Residue replacements in a minibinder against a conjugal transfer protein

The target was a conjugal transfer protein from Gammaproteobacteria.

Target sequence: MKKSLLFALMVGMLPLTANAASEDECSIWLCLPTGFPSGCEGAKSAFKDRVKHLKSPLPGFIGCATQTNEHASEMTYQEGAAAKMPDGSYIDGTRCNHYWDAPNDKWRWEPHGCIGTYYYIDTYEDGNLYGDRYYYQY

Starting binder sequence: SDEERIRKMKIKLRKMLEYLRRKVEENPDLSEEQKRYFRREIRRLERMWRRYVREDDPRVLRALVRAILQVMRELAQ

This is the structural model for those sequences.
């Protein structure tokens, strides 16, 4: 094993705070499931910044609760896509696709009538759904 | 609307505080002294939550979110 590679890995892991999430980033865990009410502006800005830079939408919960033991609260999340409909509802589990349907000589939107692709986040507390599904676009 | 988001936050924060109380009481690794500490901290959070419910003040919400995160960090250690 090369000394320079080992040294670089140790330096990269020990002195940097790259694995530490900010207070605003950690607040996403509490603010996102309710849609970021007034008082959650820092969390909302941190969320938008993470999405813009193609980071995970929430920081790892361990990074928000330091060195956790096996009895600590376990918060997780799931993501998916959704097709937004004109009435403001969503069809979960699919994108809003627009394509030319050559056999029928027309443009199609699938699901029919959809107006855009959104993404959603569900948050979980010890495996139980914690908050409301949160929809957003990049 | 912000009013609807605030209402949802009130409900979810109450549930989070109930969850934290449960995690404190059910944690086999906490001594009775540690449980007393966390009970006091959770009561402080509950007072802040009641103020938020009463006042809808976003400054109170900001402080409460920060305080909950700190208790969660302490409990995780």
């Amino acid at each position: 094993m090369k000394k320079s590679l080992l040294f670089a890995l140790m330096v990269g892991m020990l002195p940097l705070t790259a694995n530490a999430a900010s207070e605003d980033e950690c607040s996403i865990w509490l603010c996102l499931p309710t849609g970021f009410p007034s008082g959650c502006e820092g969390a909302k800005s941190a969320f938008k910044d993470r999405v813009k830079h193609l980071k995970s939408p929430l920081p790892g919960f361990i990074g928000c609760a330091t060195q956790t033991n096996e009895h600590a609260s376990e918060m997780t999340y799931q993501e998916g896509a959704a097709a937004k409909m004109p009435d403001g509802s969503y069809i979960d589990g699919t994108r809003c696709n627009h394509y030319w349907d050559a056999p029928n000589d027309k443009w199609r939107w699938e699901p029919h009538g959809c107006i855009g692709t959104y993404y959603y986040i569900d948050t979980y507390e010890d495996g139980n759904l914690y908050g409301d599904r949160y929809y957003y676009q990049y | 609307s912000d009013e609807e988001r605030i209402r949802k936050m009130k409900i979810k924060l109450r549930k989070m505080l109930e969850y934290l109380r449960r995690k404190v009481e059910e944690n086999p690794d906490l001594s009775e002294e540690q449980k007393r500490y966390f009970r006091r901290e959770i009561r402080r959070l509950e007072r802040m939550w009641r103020r938020y419910v009463r006042e809808d003040d976003p400054r109170v919400l900001r402080a409460l979110v920060r305080a909950i995160l700190q208790v969660m960090r302490e409990l995780a250690q």

All structures were predicted, and every statement about binding rests on a computed assessment of their interfaces rather than on measurement.

The first mutant carried K23S in helix 1 of the starting design, which served as the initial template, and its predicted binding was reduced. Binder Lys23 had formed a salt bridge with target Asp126, which a short, neutral serine cannot make. That loss may have mattered in this template, but the mutant could not be placed reliably on the target, so the cause remained uncertain. Lys23 was retained.

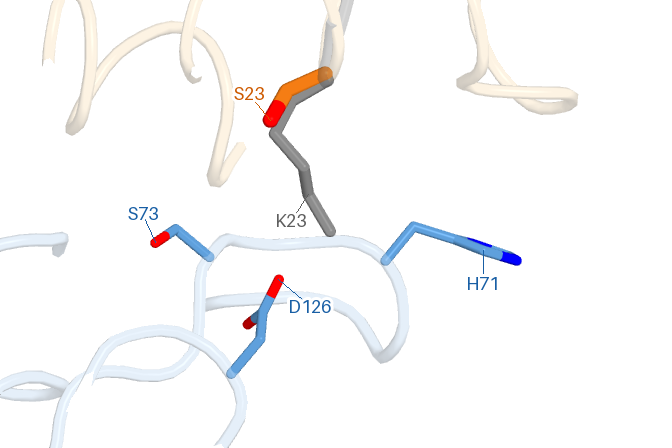
K23S overlaid on the template's pose near target His71, Ser73 and Asp126, with the old side chain in gray, the new one in orange and target residues in blue. Here and below, any dashes link polar atoms that lie close in one sampled model; only those that persist from model to model count as bonds in the text.

D2E in helix 1 and R62K in helix 3 were introduced together, and predicted binding was greatly improved. Binder Glu2 preserved the hydrogen bonds of Asp2 to target Ser38, including that to its backbone, and the longer side chain also packed against target Pro37. Binder Lys62 gave up the salt bridge of Arg62 to target Glu41 and only grazed target Gly39. The added packing was a plausible source of the gain, although neither replacement was tested alone. This mutant became the template.

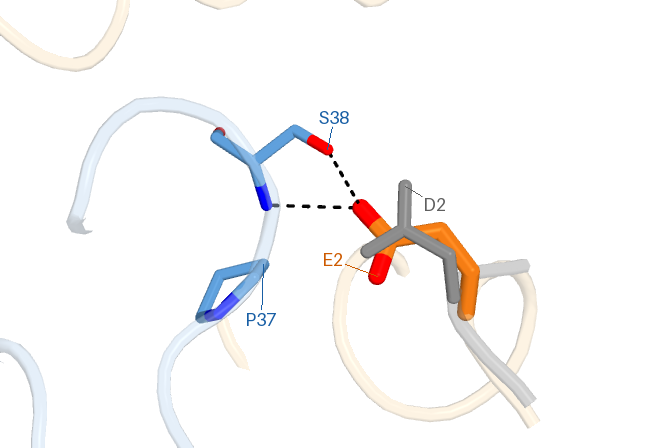
D2E with target Pro37 and Ser38.

A mutant combining L20F in helix 1 with L61F in helix 3 was expected to be a much weaker binder. In the template, Leu20 had lain at the edge of contact with target Ser73, and Leu61 had rested against target Gly39. No dependable binding arrangement emerged for the mutant. One or both aromatic rings may have been too bulky for the interface or the binder's own core, and the pair was discarded.

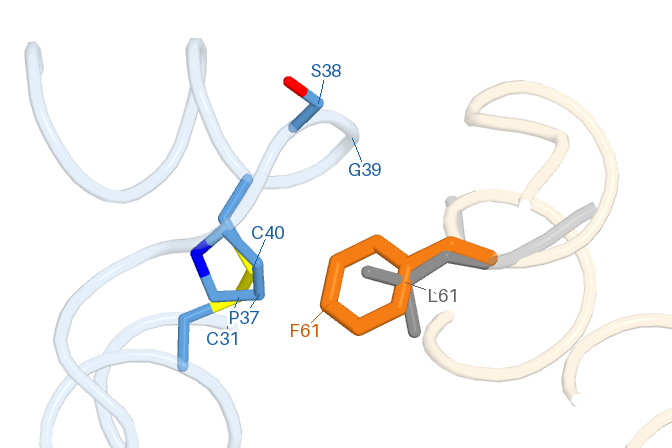
L61F overlaid on the template's pose, with target Cys31, Pro37, Ser38, Gly39 and Cys40.

The helix 1 replacement K12N was predicted to be helpful. Like the lysine, binder Asn12 packed against target Thr34 and Tyr130 and hydrogen-bonded to Tyr130 through its own backbone, but the lysine's bond to the Tyr130 backbone was gone. The contacts therefore did not explain the gain, though a compact, neutral amide may have suited this site better than a long, charged chain. Asn12 was carried forward.

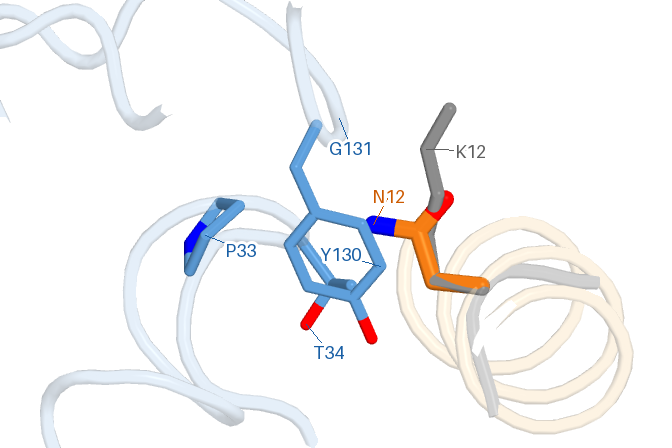
K12N with target Pro33, Thr34, Tyr130 and Gly131.

When R5K and N12G were combined in helix 1, predicted binding was reduced. Binder Lys5 maintained the arginine's packing against target Gly35 and Pro37 and added a hydrogen bond to the Gly35 backbone. Binder Gly12 kept its backbone bond to target Tyr130 but no longer packed against that residue or Thr34, and binder Arg73 lost contact with target Cys64. Glycine, which lacks a side chain and tends to destabilize helices, seemed the likelier cause, but the effects were not separated. Neither replacement was kept.

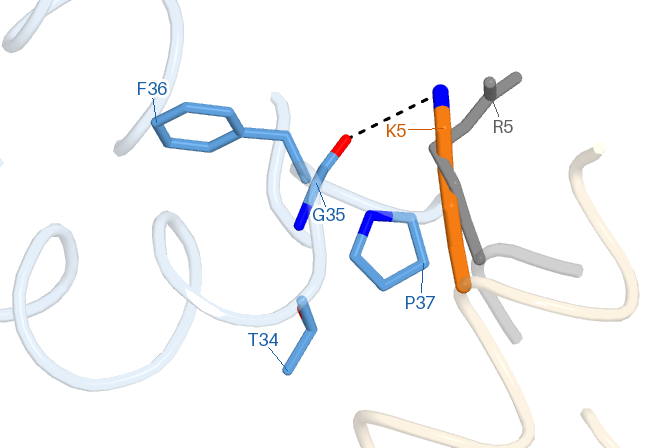
R5K with target Thr34, Gly35, Phe36 and Pro37.

D56S, in a binder loop, left predicted binding unchanged. Neither aspartate nor serine made persistent contact with the target, which suggested that the charge here mattered little to the interface. The template stayed as it was.

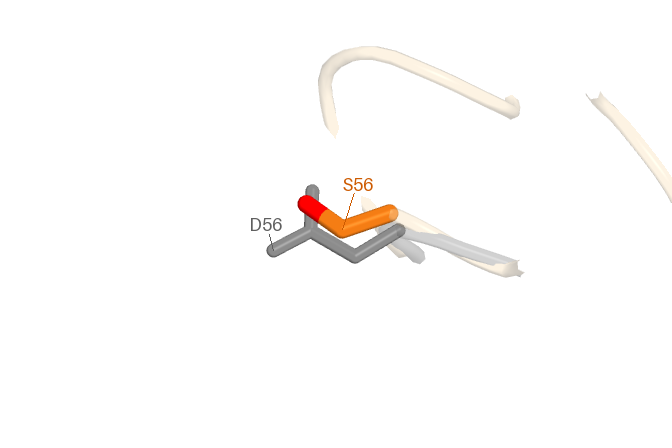
D56S, with no target residue near enough to be drawn.

With M16K in helix 1, predicted binding was improved. Binder Met16 had packed against target Leu30, Met75 and Tyr130. Of these, Lys16 retained only Tyr130, but it formed a salt bridge with target Glu125. Lysine can lay its hydrocarbon stem along a ring while its amino group reaches a carboxylate, and this apparently outweighed both the lost packing and a lost hydrogen bond from binder Arg73 to the backbone of target Cys64. The mutant was adopted as the template.

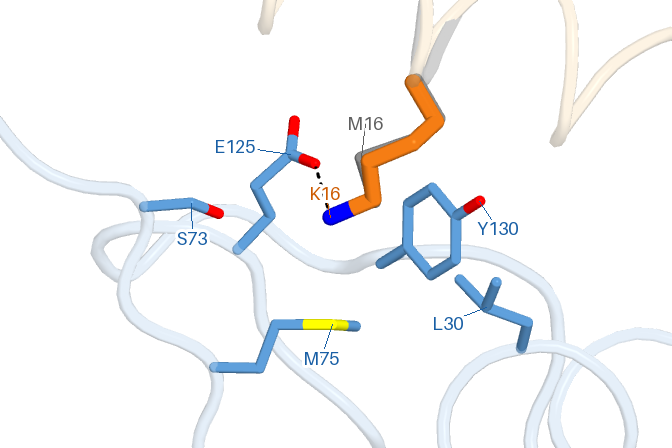
M16K with target Leu30, Ser73, Met75, Glu125 and Tyr130.

I6R, also in helix 1, was predicted to be harmless. Isoleucine and arginine alike only brushed target Pro37, so the position appeared too peripheral for a change from hydrophobic to charged to register. The template kept Ile6.

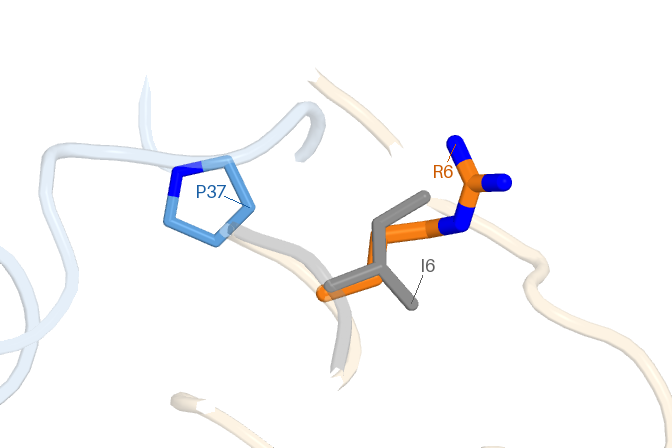
I6R beside target Pro37.

The helix 2 mutant F38L was expected to bind about as well as the template. Neither side chain engaged the target consistently. Elsewhere, binder Lys16 gained packing against target Leu30, as did binder Met72 against target Ser73, but these shifts brought no evident advantage and the replacement was not adopted.

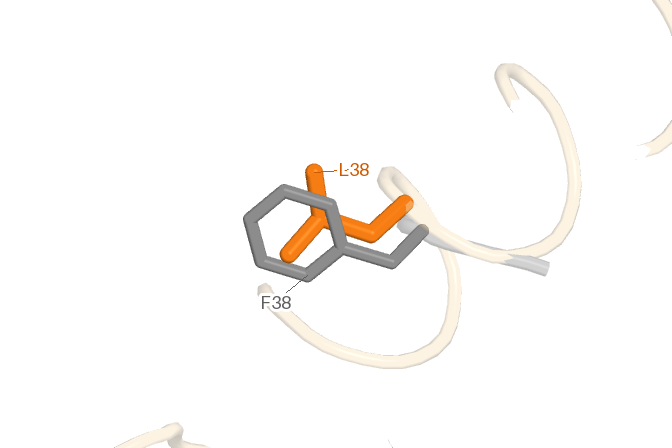
F38L, with no target residue within drawing distance.

After R66H in helix 3, predicted binding was unchanged. Binder His66 lay against target Glu23 as Arg66 had done. Because histidine is mostly uncharged at neutral pH, the result suggested that this contact did not require a positive charge. Arg66 remained in the template.

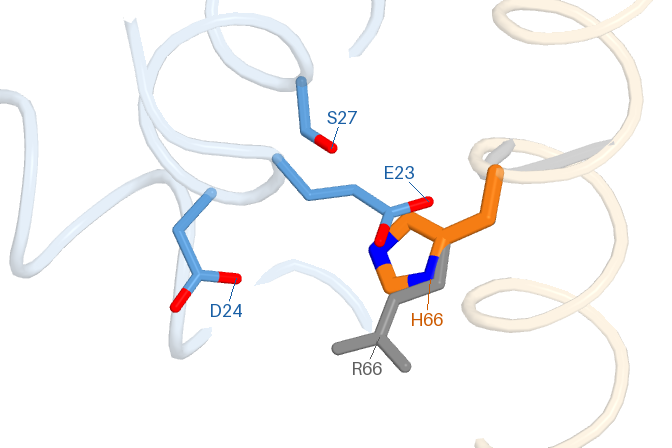
R66H with target Glu23, Asp24 and Ser27.

K23P placed a proline in helix 1 and was predicted to be harmless. Binder Pro23 packed against target Ala72, in place of the lysine's contact with target His71 and salt bridge to Asp126. Binder Tyr19 moved its hydrogen bond from target Asp126 to Asn128 and ceased packing against Ser73, while binder Lys16 gained packing against target Leu30 and Glu125. The salt bridge was thus dispensable here. The contrast with K23S could have reflected these rearrangements or the replacements acquired in the meantime. Proline was not carried forward.

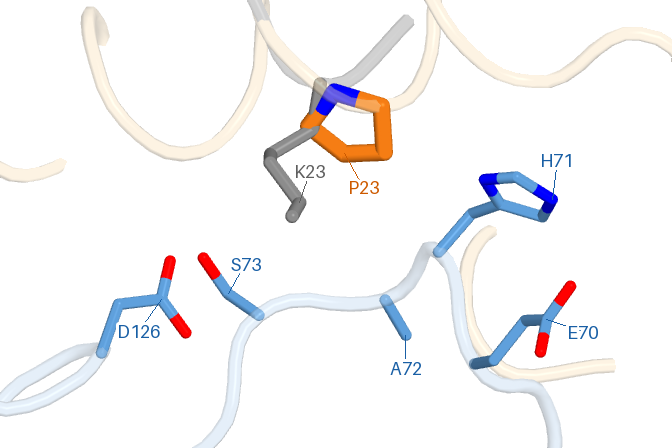
K23P with target Glu70, His71, Ala72, Ser73 and Asp126.

Pairing I6R with A63S in helix 3 made no appreciable difference to predicted binding. Binder Arg6 again only skimmed target Pro37, and binder position 63 had no lasting target contact as alanine or serine. Binder Glu2 gained packing against target Ser38, whereas binder Leu61 lost its packing against target Gly39. Both replacements were set aside.

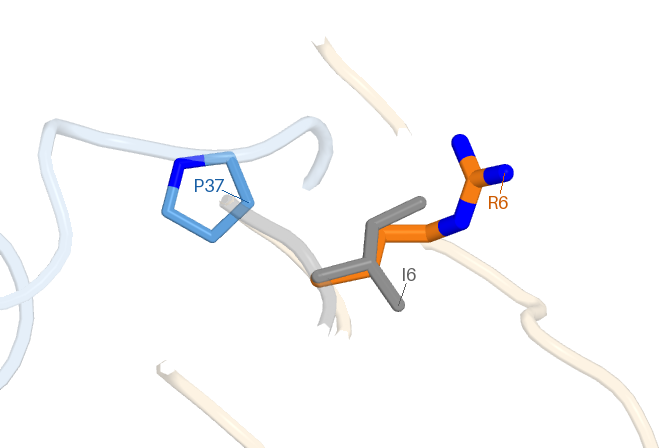
I6R in the double mutant, beside target Pro37.

M9L, in helix 1, was predicted to be very harmful. Binder Met9 had packed against target Cys31, Thr34 and Pro37, and Leu9 no longer reached Cys31. Binder Glu2 also lost a hydrogen bond to target Ser38. New packing of binder Arg5 against target Thr34 and a salt bridge from binder Arg66 to target Glu23 did not compensate. Although both residues are hydrophobic, the flexible, unbranched methionine probably fitted where the shorter, branched leucine could not. Met9 was retained.

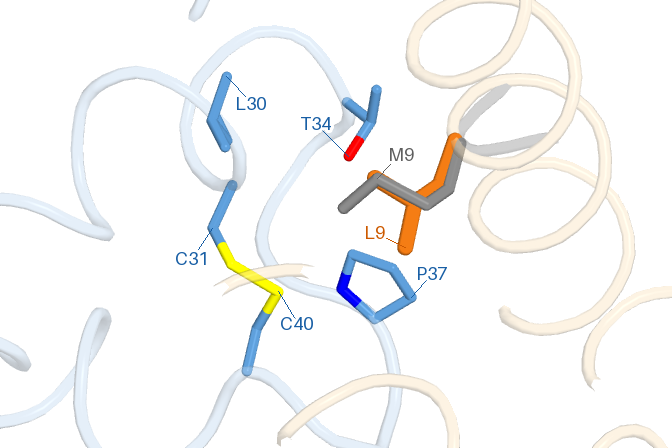
M9L with target Leu30, Cys31, Thr34, Pro37 and Cys40.

The helix 3 mutant L69Q was expected to be neither a stronger nor a weaker binder. Binder Gln69 preserved the leucine's packing against target Cys26 and Leu30, lost that against Ser27, and hydrogen-bonded to the Cys26 backbone. Binder Lys16 gained contact with target Leu30, and binder Arg66 lost its packing against target Glu23. The new polar bond may have offset the reduced hydrophobic contact. The template kept Leu69.

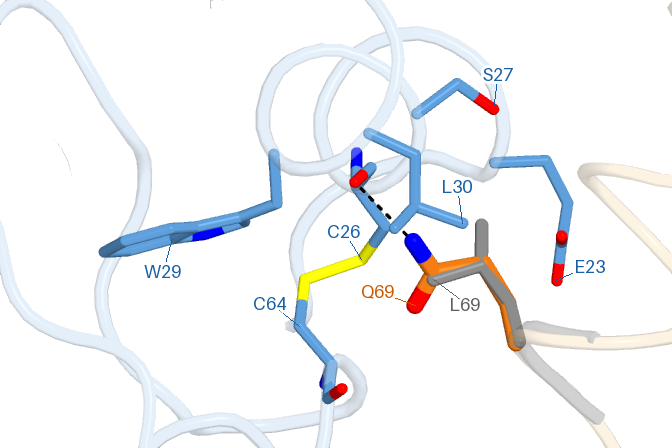
L69Q with target Glu23, Cys26, Ser27, Trp29, Leu30 and Cys64.

For R73H, further along helix 3, predicted binding was unchanged. Binder Arg73 had formed a salt bridge with target Glu23 and packed against Cys64 and Ala65, whereas His73 packed against and hydrogen-bonded to target Thr66. Binder Arg66 took over the pairing with Glu23, which may have cushioned the change, and binder Lys23 lost its packing against target His71. The replacement was not kept.

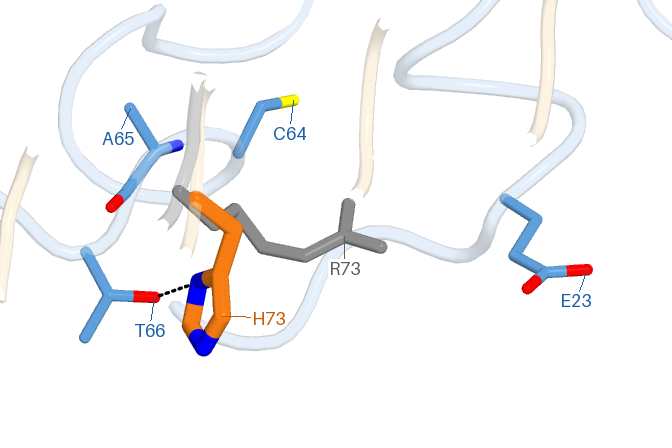
R73H with target Glu23, Cys64, Ala65 and Thr66.

L13I in helix 1 was predicted to be harmless. Both isomers made only marginal contact with target Tyr130, so moving the side-chain branch presumably altered little at the interface. Leu13 stayed in the template.

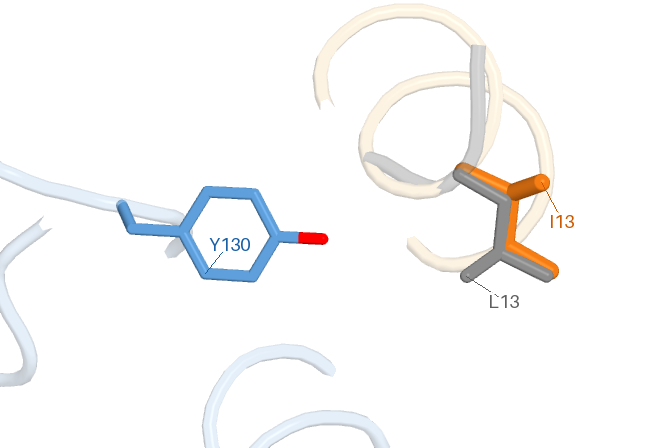
L13I beside target Tyr130.

L75E introduced a negative charge into helix 3 and left predicted binding unchanged. Binder Leu75 had made no consistent target contact, and Glu75 only approached target His71, Ala72 and Ser73. The salt bridge to target Glu23 passed from binder Arg73 to Arg66, Arg73 hydrogen-bonded to the backbone of target Cys64, and binder Lys16 packed against target Leu30. These exchanges appeared to balance, and the template was not altered.

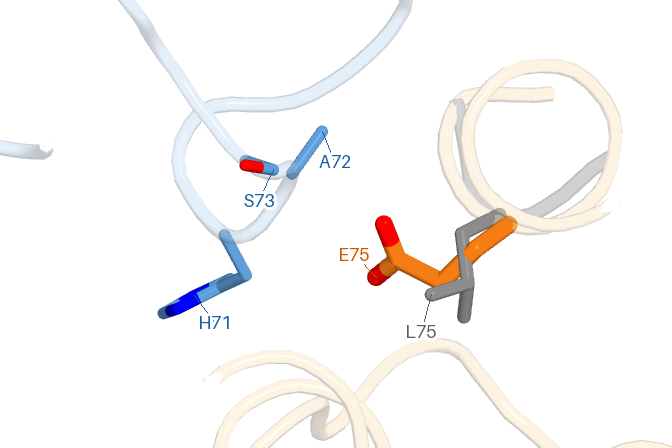
L75E with target His71, Ala72 and Ser73.

The best design overall carried D2E, K12N, M16K and R62K. Its interface was predicted with confidence, and it was expected to be a much stronger binder than the starting design.

Final binder sequence: SEEERIRKMKINLRKKLEYLRRKVEENPDLSEEQKRYFRREIRRLERMWRRYVREDDPRVLKALVRAILQVMRELAQ

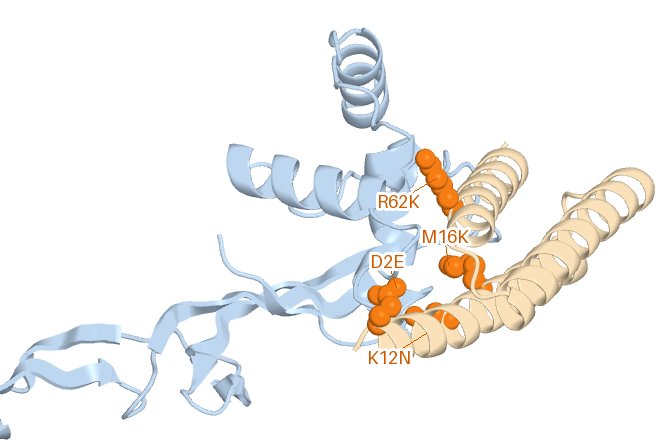
The final complex, with the target in pale blue, the binder in pale orange and the side chains that differ from the start as orange spheres.

Taken together, the predictions favored an interface carried by binder helices 1 and 3. In helix 1, the clearest preferences were methionine at position 9, reaching target Cys31, asparagine at 12, against target Thr34 and Tyr130, and lysine at 16, paired with target Glu125. Glutamate at 2, hydrogen-bonded to target Ser38, was favored jointly with lysine at 62. Binder Arg5 lay against target Gly35 and Pro37, while binder Lys8 and Tyr19, which were never varied, engaged target Asp132 and Asp126, respectively.

In helix 3, the models placed hydrophobic binder residues Val65, Ile68 and Leu69 around target Leu30, and binder Met72 against target Phe61. Glutamine was tolerated at binder position 69, as was histidine for either Arg66 or Arg73 near target Glu23. The predictions argued against leucine at binder position 9, serine at 23 in the starting design, and the combinations of L20F with L61F and R5K with N12G. Replacements confined to positions with little or no target contact offered no predicted gain.